# Editing a two-helix minibinder against a chloramphenicol resistance protein

Our starting design is a 67-residue minibinder with two helices. Its target is a chloramphenicol resistance protein from Lachnospiraceae, possibly a single domain of it.

Target: MAQEKTILESIREYLTTCPVFSGSVIHKDYLPDGEGYSVNTAKGEPVYKKYADGKVLKQYWFTVTMKALDTEDASRTVDGIGNCQYLEEWLEKQSQDGSLPVMEGVTPVRIDTVKSGYLDSREAGYVKYLMECRMVYLDNR

Starting binder: EDESFLDFVIEMGEVIIGRIENLIEKEEDEDEALEKIDRMIKNYIEILEVGFKYIVKKKKKKKKKKK

Predicted starting complex, target first:
């Protein structure tokens, strides 16, 4: 009765090792009231590249949401956009260093940010920043 | 185009070598550099193993079909 961990859960766990999230819960497809973080399933083409011999490189699309207080305070701006920039740079460096998620049956090749963090919406005294990411991988299952 | 998976594996190897060369040039903490190089090599070996298992599996299916 083995239970396979989803790719999204593996990515969530991996993201918790980034210092920008230190001590915080990263939710899956959910944002709490107040400030918080989530990693979300996103739509996108699952095939990254198909080779002449029939082997396929796949890609897994996901987004990261960072919900922060809506303020013009300079320290606040650094927390929101600065955190997105930190995560983007962290992901790039981790891939270059070979530090990628560990999963059964999946061999990650890289994780990168396809669309850098941007203001997605504003509501109820909070702003939501969104980053669009993907993981390129080999599916060994 | 006409790119094979083996071409991808070779390209990844060239990328990994370039990353290792760049890391050595930075001259940061030697223990940290060695740890990163180890991760890069282990990651590349896994990609290689997936590629070889795929090629071996296809060769076995071809031999059984011929029989």
């Amino acid at each position: 009765m083995a239970q396979e961990k989803t790719i999204l859960e593996s990515i969530r766990e991996y993201l918790t090792t980034c210092p920008v999230f230190s001590g915080s819960v990263i939710h899956k497809d959910y944002l709490p009231d107040g400030e918080g973080y989530s990693v979300n399933t996103a739509k996108g083409e699952p095939v990254y590249k198909k080779y002449a011999d029939g082997k396929v490189l796949k890609q897994y699309w996901f987004t990261v949401t960072m919900k922060a207080l809506d303020t013009e305070d300079a320290s606040r701006t650094v927390d929101g956009i600065g955190n997105c920039q930190y995560l983007e740079e962290w992901l790039e460096k981790q891939s270059q260093d070979g530090s990628l998620p560990v999963m059964e049956g999946v061999t990650p090749v890289r994780i990168d940010t396809v669309k850098s963090g941007y203001l997605d919406s504003r509501e109820a005294g909070y702003v939501k920043y969104l980053m669009e990411c993907r993981m390129v991988y080999l599916d060994n299952r | 185009e006409d790119e094979s998976f083996l071409d991808f594996v070779i390209e990844m190897g060239e990328v990994i070598i370039g990353r290792i060369e760049n890391l050595i040039e930075k001259e940061e903490d030697e223990d940290e550099a060695l740890e990163k190089i180890d991760r890069m090599i282990k990651n590349y070996i896994e990609i290689l193993e997936v590629g070889f298992k795929y090629i071996v599996k296809k060769k076995k299916k071809k031999k059984k079909k011929k029989k």

Nothing here was measured, and every structure and outcome is a computed prediction.

The binder spans two patches. At the first, its F5, F8, I47 and V50 cover the target's strand residues Y51, K55, L57, V109 and L138. Binder E3 forms a salt bridge with target K49, and binder Y54 hydrogen bonds to the backbone nearby. At the second, the binder's R19, K36, R39 and M40 meet target S95 to G98, where a helix runs into a loop.

Each step edits the best binder so far, called the incumbent.

## 1. D2K and M40H

Problem: What do D2K, in the opening loop, and M40H, in helix 2, do together?

Solution: The pair is expected to enhance affinity and becomes the incumbent. M40 only rested against target D97, whereas H40 touches D97 and G98 and hydrogen bonds to the backbone of Q96 and G98. A polar ring plausibly suits this exposed backbone. K2 also settles against target A52, so the credit is shared, and binder I47 loses contact with target L138.

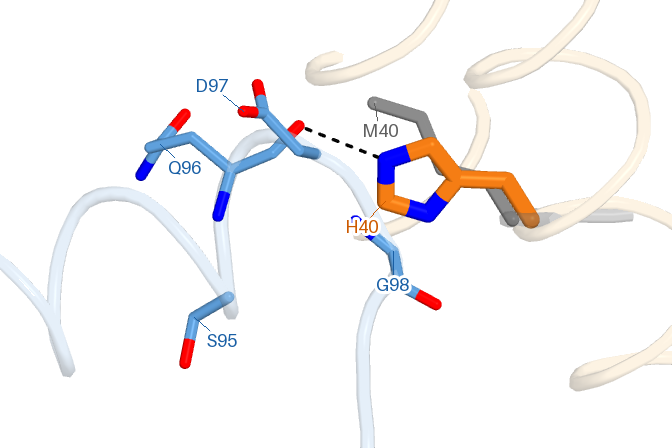
M40H beside target S95 to G98, with the old side chain gray, the new one orange and target residues blue. Dashes in these pictures mark polar contacts in a single prediction; the text counts only contacts that most of the models share.

## 2. F5I, R39K, H40S and V50I

Problem: How does F5I in helix 1 fare alongside R39K, H40S and V50I in helix 2?

Solution: The variant ranks far lower, with no reliable placement on the target. It gives up the ring that covered target Y51, K55 and L138 and alters two hydrogen-bonding partners of the target's loop. No single edit can be blamed.

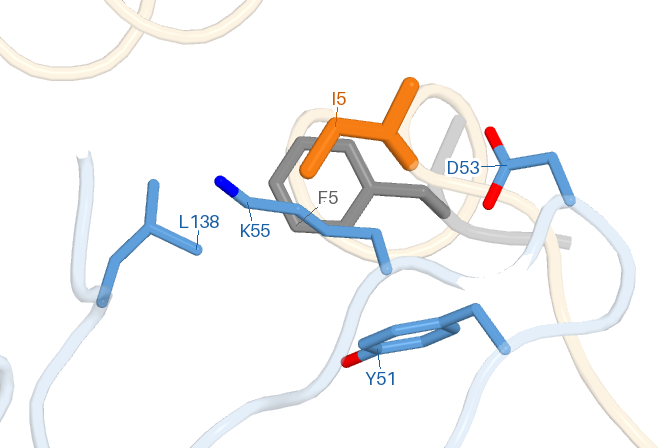
F5I with target Y51, D53, K55 and L138.

## 3. R39Q and Y54F

Problem: What follows from R39Q and Y54F, both in helix 2?

Solution: Predicted affinity is about unchanged, and the incumbent stays. Q39 still touches target G98 but drops the hydrogen bonds to D97 and S99. F54 still lies against target D53 and K55, without a hydroxyl to bond to their backbone. Those bonds appear dispensable here.

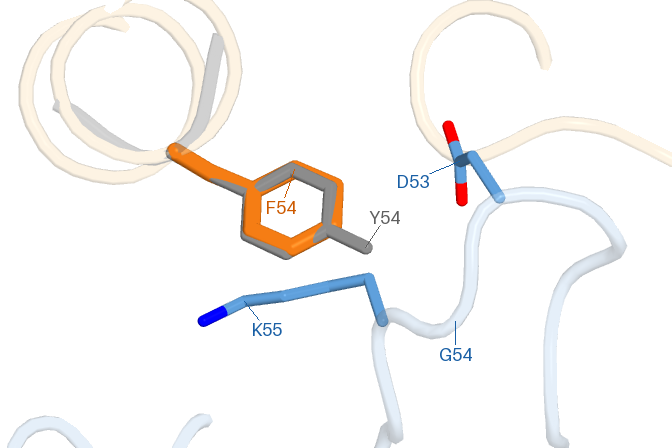
Y54F with target D53, G54 and K55.

## 4. S4R, F8M, L23V and N43D

Problem: What about S4R in the opening loop, F8M and L23V in helix 1, and N43D in helix 2?

Solution: This set scores far below the incumbent, and its position is uncertain. S4 and L23 only grazed the target, but F8 covered target Y51, L57 and V109, and N43 hydrogen bonded to the G98 backbone. Losing the ring or the amide could matter.

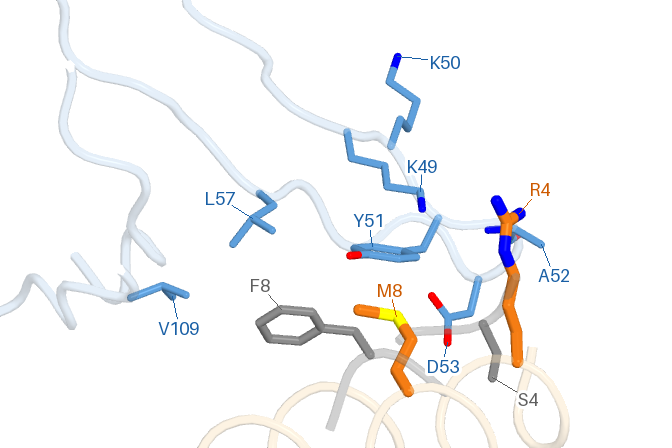
F8M and S4R laid onto the earlier design's pose, with target K49 to D53, L57 and V109.

## 5. S4R and N43R

Problem: What happens when S4R is paired with N43R?

Solution: The ranking hardly moves, so neither edit is kept. R4 remains peripheral. R43 preserves the bond to target G98 and adds contact with G98 and L100, while binder Y54 loses its bond to target K55. Arginine, like asparagine, can donate a hydrogen bond, which the aspartate of step 4 normally cannot.

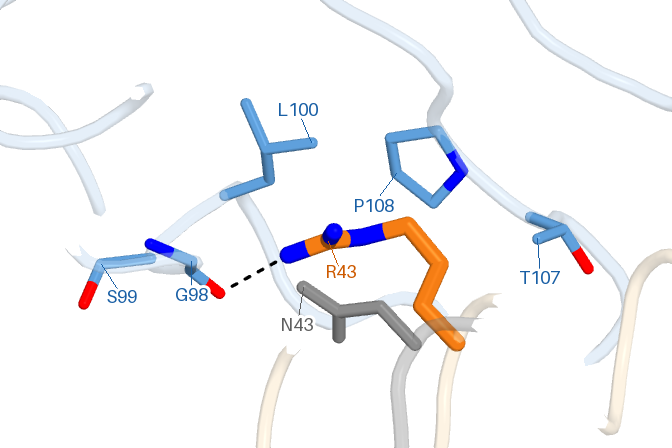
N43R with target G98, S99, L100, T107 and P108.

## 6. E3R, R19Q, K36V and R39Q

Problem: Four charged positions change through E3R, R19Q, K36V and R39Q, spread over the opening loop and both helices. What results?

Solution: The modelled interaction gets much weaker, and no trustworthy arrangement emerges. E3R puts a positive charge where a salt bridge to target K49 stood, and K36V removes the partner of target D97. R19Q also shortens the side chain reaching target S95. R39Q was tolerated in step 3, so the others are likelier causes.

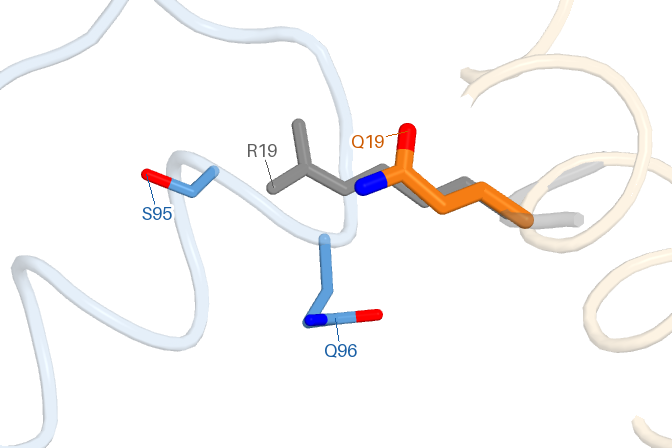
R19Q laid onto the earlier design's pose, with target S95 and Q96.

## 7. F5Y and R39H

Problem: How do F5Y in helix 1 and R39H in helix 2 compare with the incumbent?

Solution: They rank lower. Y5 keeps target K55 and L138 but loses Y51, and H39 loses the bond to the target's D97 backbone. Binder V50 also leaves target L138, and binder Y54 and K58 each lose a backbone bond. The added hydroxyl may fit poorly in this largely nonpolar cluster.

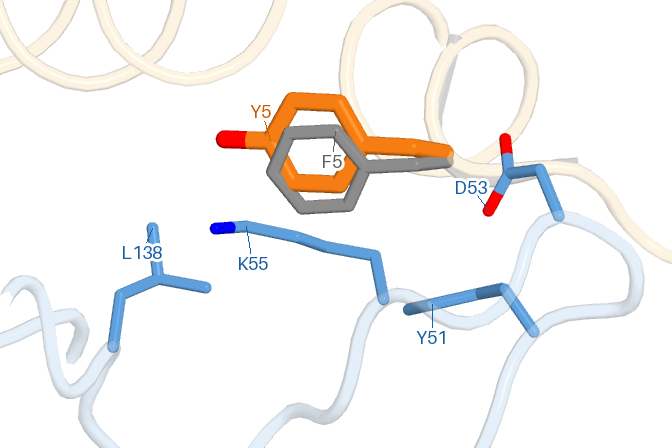
F5Y with target Y51, D53, K55 and L138.

## 8. E3F and H40N

Problem: What is the effect of E3F in the opening loop with H40N in helix 2?

Solution: The pair is expected to reduce affinity. F3 retains the backbone bond to target A52, but loses the K49 salt bridge and the Y51 contact. N40 replaces histidine's broader contacts with a bond to the target's D97 backbone, and binder R39 lets go of target D97 and G98. Either patch could explain the drop.

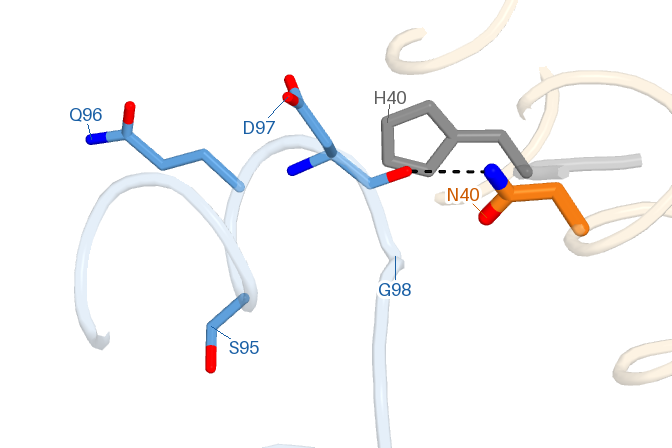
H40N with target S95 to G98.

## 9. F5W, F8L, N22I and H40F

Problem: Where do F5W, F8L and N22I in helix 1, plus H40F, leave the design?

Solution: It scores far below the incumbent and cannot be placed with confidence. Both rings over target Y51 are replaced, one by a larger side chain and one by a smaller. F40 cannot make histidine's hydrogen bonds, while N22 only brushed target Q96. Being hydrophobic seems insufficient without the matching shape.

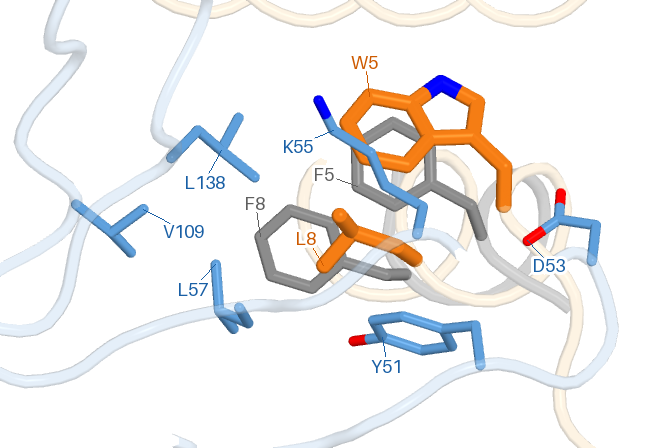
F5W and F8L with target Y51, D53, K55, L57, V109 and L138.

## 10. F8L, R19T, E28W and Y54Q

Problem: What if F8L comes with R19T in helix 1, E28W between the helices and Y54Q in helix 2?

Solution: Predicted affinity falls sharply, and the binding geometry is unresolved. E28 had no lasting target contact. The other edits remove rings from target Y51 and from D53 and K55, and shorten the reach toward S95. Their effects cannot be separated.

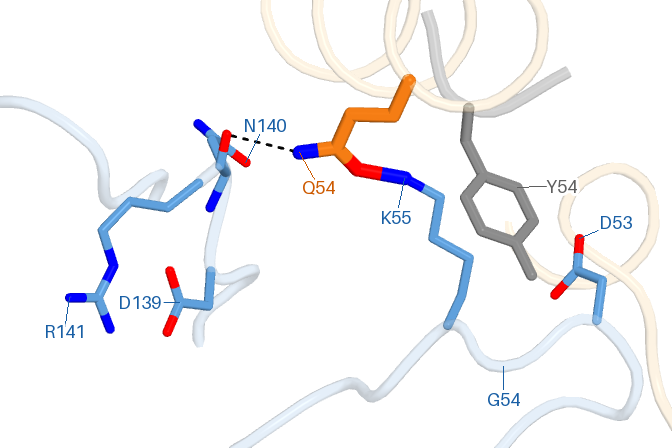
Y54Q with target D53 to K55 and D139 to R141.

## 11. M12E and E46K

Problem: How does the binder respond to M12E in helix 1 and E46K in helix 2?

Solution: The modelled interaction gets stronger, making this the incumbent. E12 only skims target V109 and R110, where methionine lay against V109. K46 touches target T107 without the former hydrogen bond. Binder I47 regains target L138, while binder Y54 loses its bond to target K55. These contacts do not readily explain the gain.

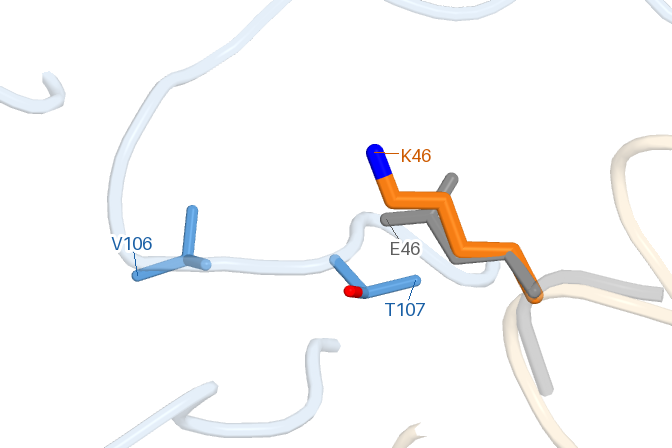
E46K with target V106 and T107.

## 12. E3F, S4A, F5K and L6R

Problem: What comes of rewriting the junction of the opening loop and helix 1 with E3F, S4A, F5K and L6R?

Solution: The result ranks far lower. K5 finds no stable partner, the salt bridge to target K49 disappears, and R6 stays marginal. The segment shifts so that binder K2, F3 and A4 meet target K50, bringing binder D7 against the similarly charged target D53. Losing the original anchors probably allows this slip.

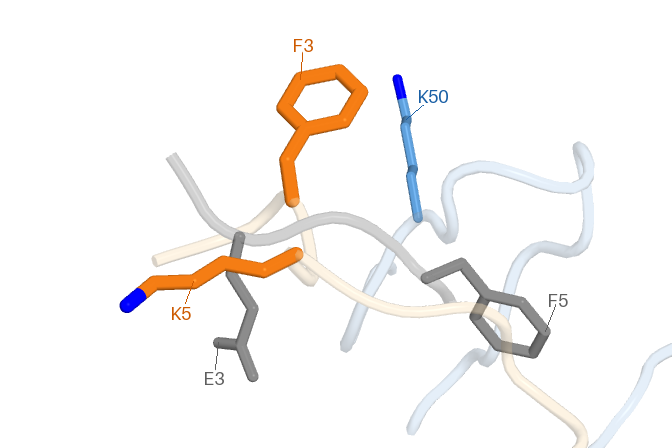
F5K and E3F with target K50, the old binder laid onto the new pose.

## 13. S4T, R19K, L23I and K58L

Problem: What do S4T in the opening loop, R19K and L23I in helix 1, and K58L in helix 2 add up to?

Solution: They score above the incumbent and are all carried forward. K19 hydrogen bonds to target S95 itself, where arginine bonded to its backbone, and still lies along S95 and Q96. T4, I23 and L58 make only glancing contacts. Binder Y54 recovers its bond to target K55. Small adjustments may accumulate, but none is isolated.

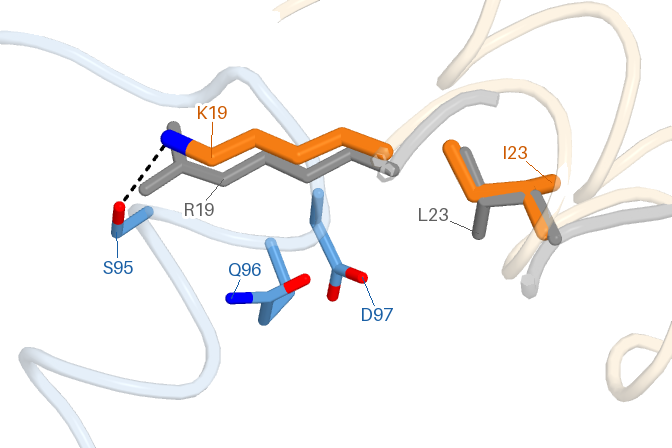
R19K and L23I with target S95, Q96 and D97.

## 14. K2E, K19N, H40N and Y54H

Problem: How do K2E, K19N, H40N and Y54H, spanning both patches, perform?

Solution: The variant scores about level with the incumbent, which stays. N19 loses target S95 but keeps Q96, and N40 bonds to the Q96 backbone. H54 holds a ring against target D53 and K55 and bonds to D53, while E2 rests on target A52. Since H40N is tolerated here, E3F looks the likelier problem in step 8, although the backgrounds differ.

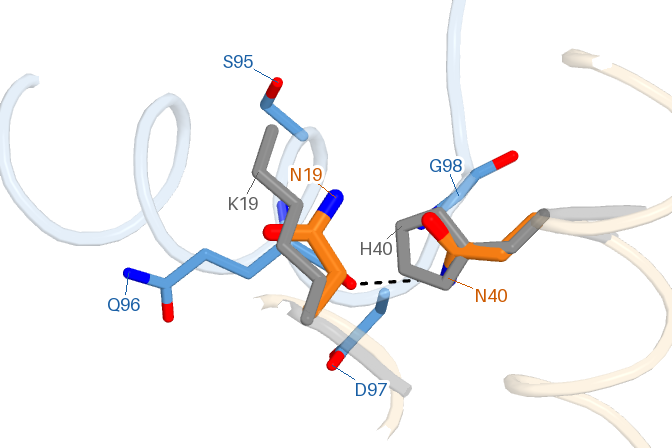
H40N and K19N with target S95 to G98.

## 15. E3Q and F5A

Problem: What happens with E3Q in the opening loop and F5A in helix 1?

Solution: The modelled interaction gets weaker. Q3 turns the salt bridge with target K49 into a hydrogen bond. A5 keeps its backbone bond to target D53 and its K55 contact, but no longer reaches Y51 or L138. Binder F8 picks up target L138, apparently without making up the loss.

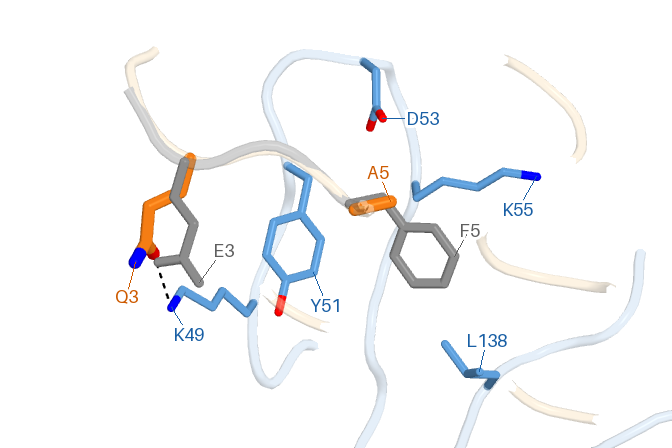
F5A and E3Q with target K49, Y51, D53, K55 and L138.

## 16. F8V and R39N

Problem: What do the shorter side chains of F8V in helix 1 and R39N in helix 2 do?

Solution: They are expected to reduce affinity. N39 reproduces arginine's contacts with target D97 and G98. V8 reaches only target Y51, giving up L57 and V109, and binder F5 loses Y51 as well. That points toward the missing ring, though F8V is not tried alone.

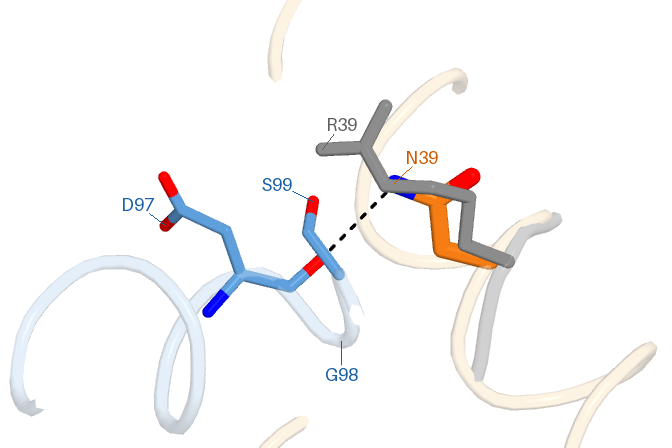
R39N with target D97, G98 and S99.

## 17. K2L and F5K

Problem: How does K2L in the opening loop combine with F5K in helix 1?

Solution: This variant scores far below the incumbent. K5 merely brushes target K55, and L2 has no lasting contact. The unedited binder E3 loses target K49, Y51 and A52. As in step 12, a flexible, charged side chain seems unable to hold this end in place.

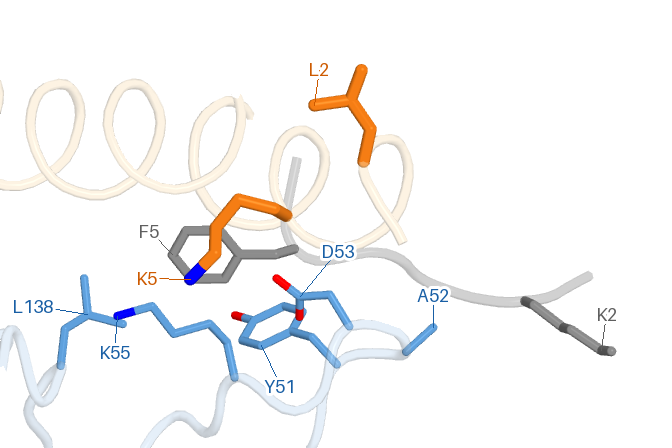
F5K and K2L with target Y51, A52, D53, K55 and L138.

## 18. H40Y and I47L

Problem: What is the effect of H40Y and I47L, both in helix 2?

Solution: The design ranks far lower. Y40 touches target Q96 to G98 and bonds to the S95 and Q96 backbone, yet binder K19 loses target S95. L47 withdraws almost entirely from target L138, and binder F8 loses target V109. The larger ring or the altered branching may unsettle both patches.

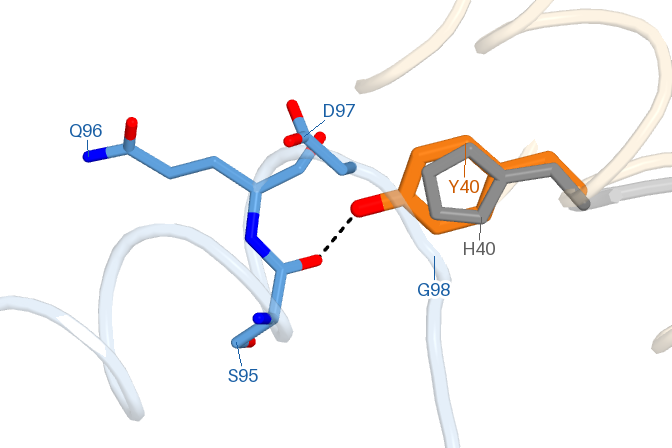
H40Y with target S95 to G98.

## What this target wants

The best design is the incumbent from step 13, carrying D2K, S4T, M12E, R19K, L23I, M40H, E46K and K58L. It ranks far above the start, and its interface is predicted with confidence.

Final binder: EKETFLDFVIEEGEVIIGKIENIIEKEEDEDEALEKIDRHIKNYIKILEVGFKYIVKLKKKKKKKKK

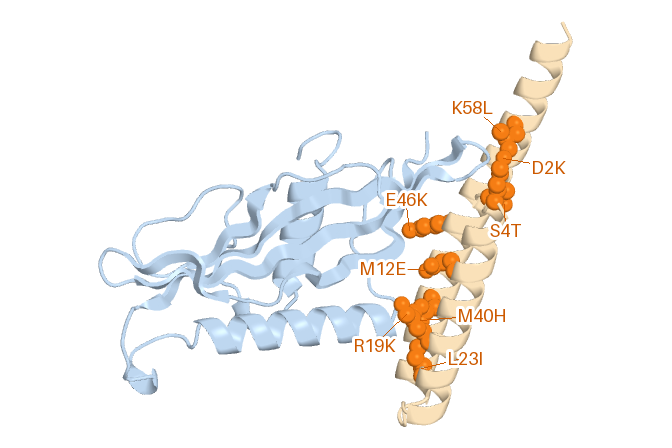
The final complex, with the target pale blue, the binder pale orange and side chains that differ from the start as orange spheres.

On the target's strands, the predictions favor phenylalanine at binder positions 5 and 8, covering target Y51, K55, L57, V109 and L138, with binder I47 and V50 closing around L138. Beside them, they favor an acidic residue at position 3 for target K49 and a ring at position 54, where tyrosine, phenylalanine and histidine all appear workable.

Along target S95 to G98, they favor polar side chains: lysine at binder position 19, a positive charge at 36 for target D97, histidine or perhaps asparagine at 40, and a hydrogen bond donor at 43. Position 39 seems more forgiving.

The predictions argue against replacing binder E3, F5 or F8, especially with lysine at position 5, and against large aromatics at position 40. Every such variant ranks lower, though each carries other edits, so these preferences remain inferences.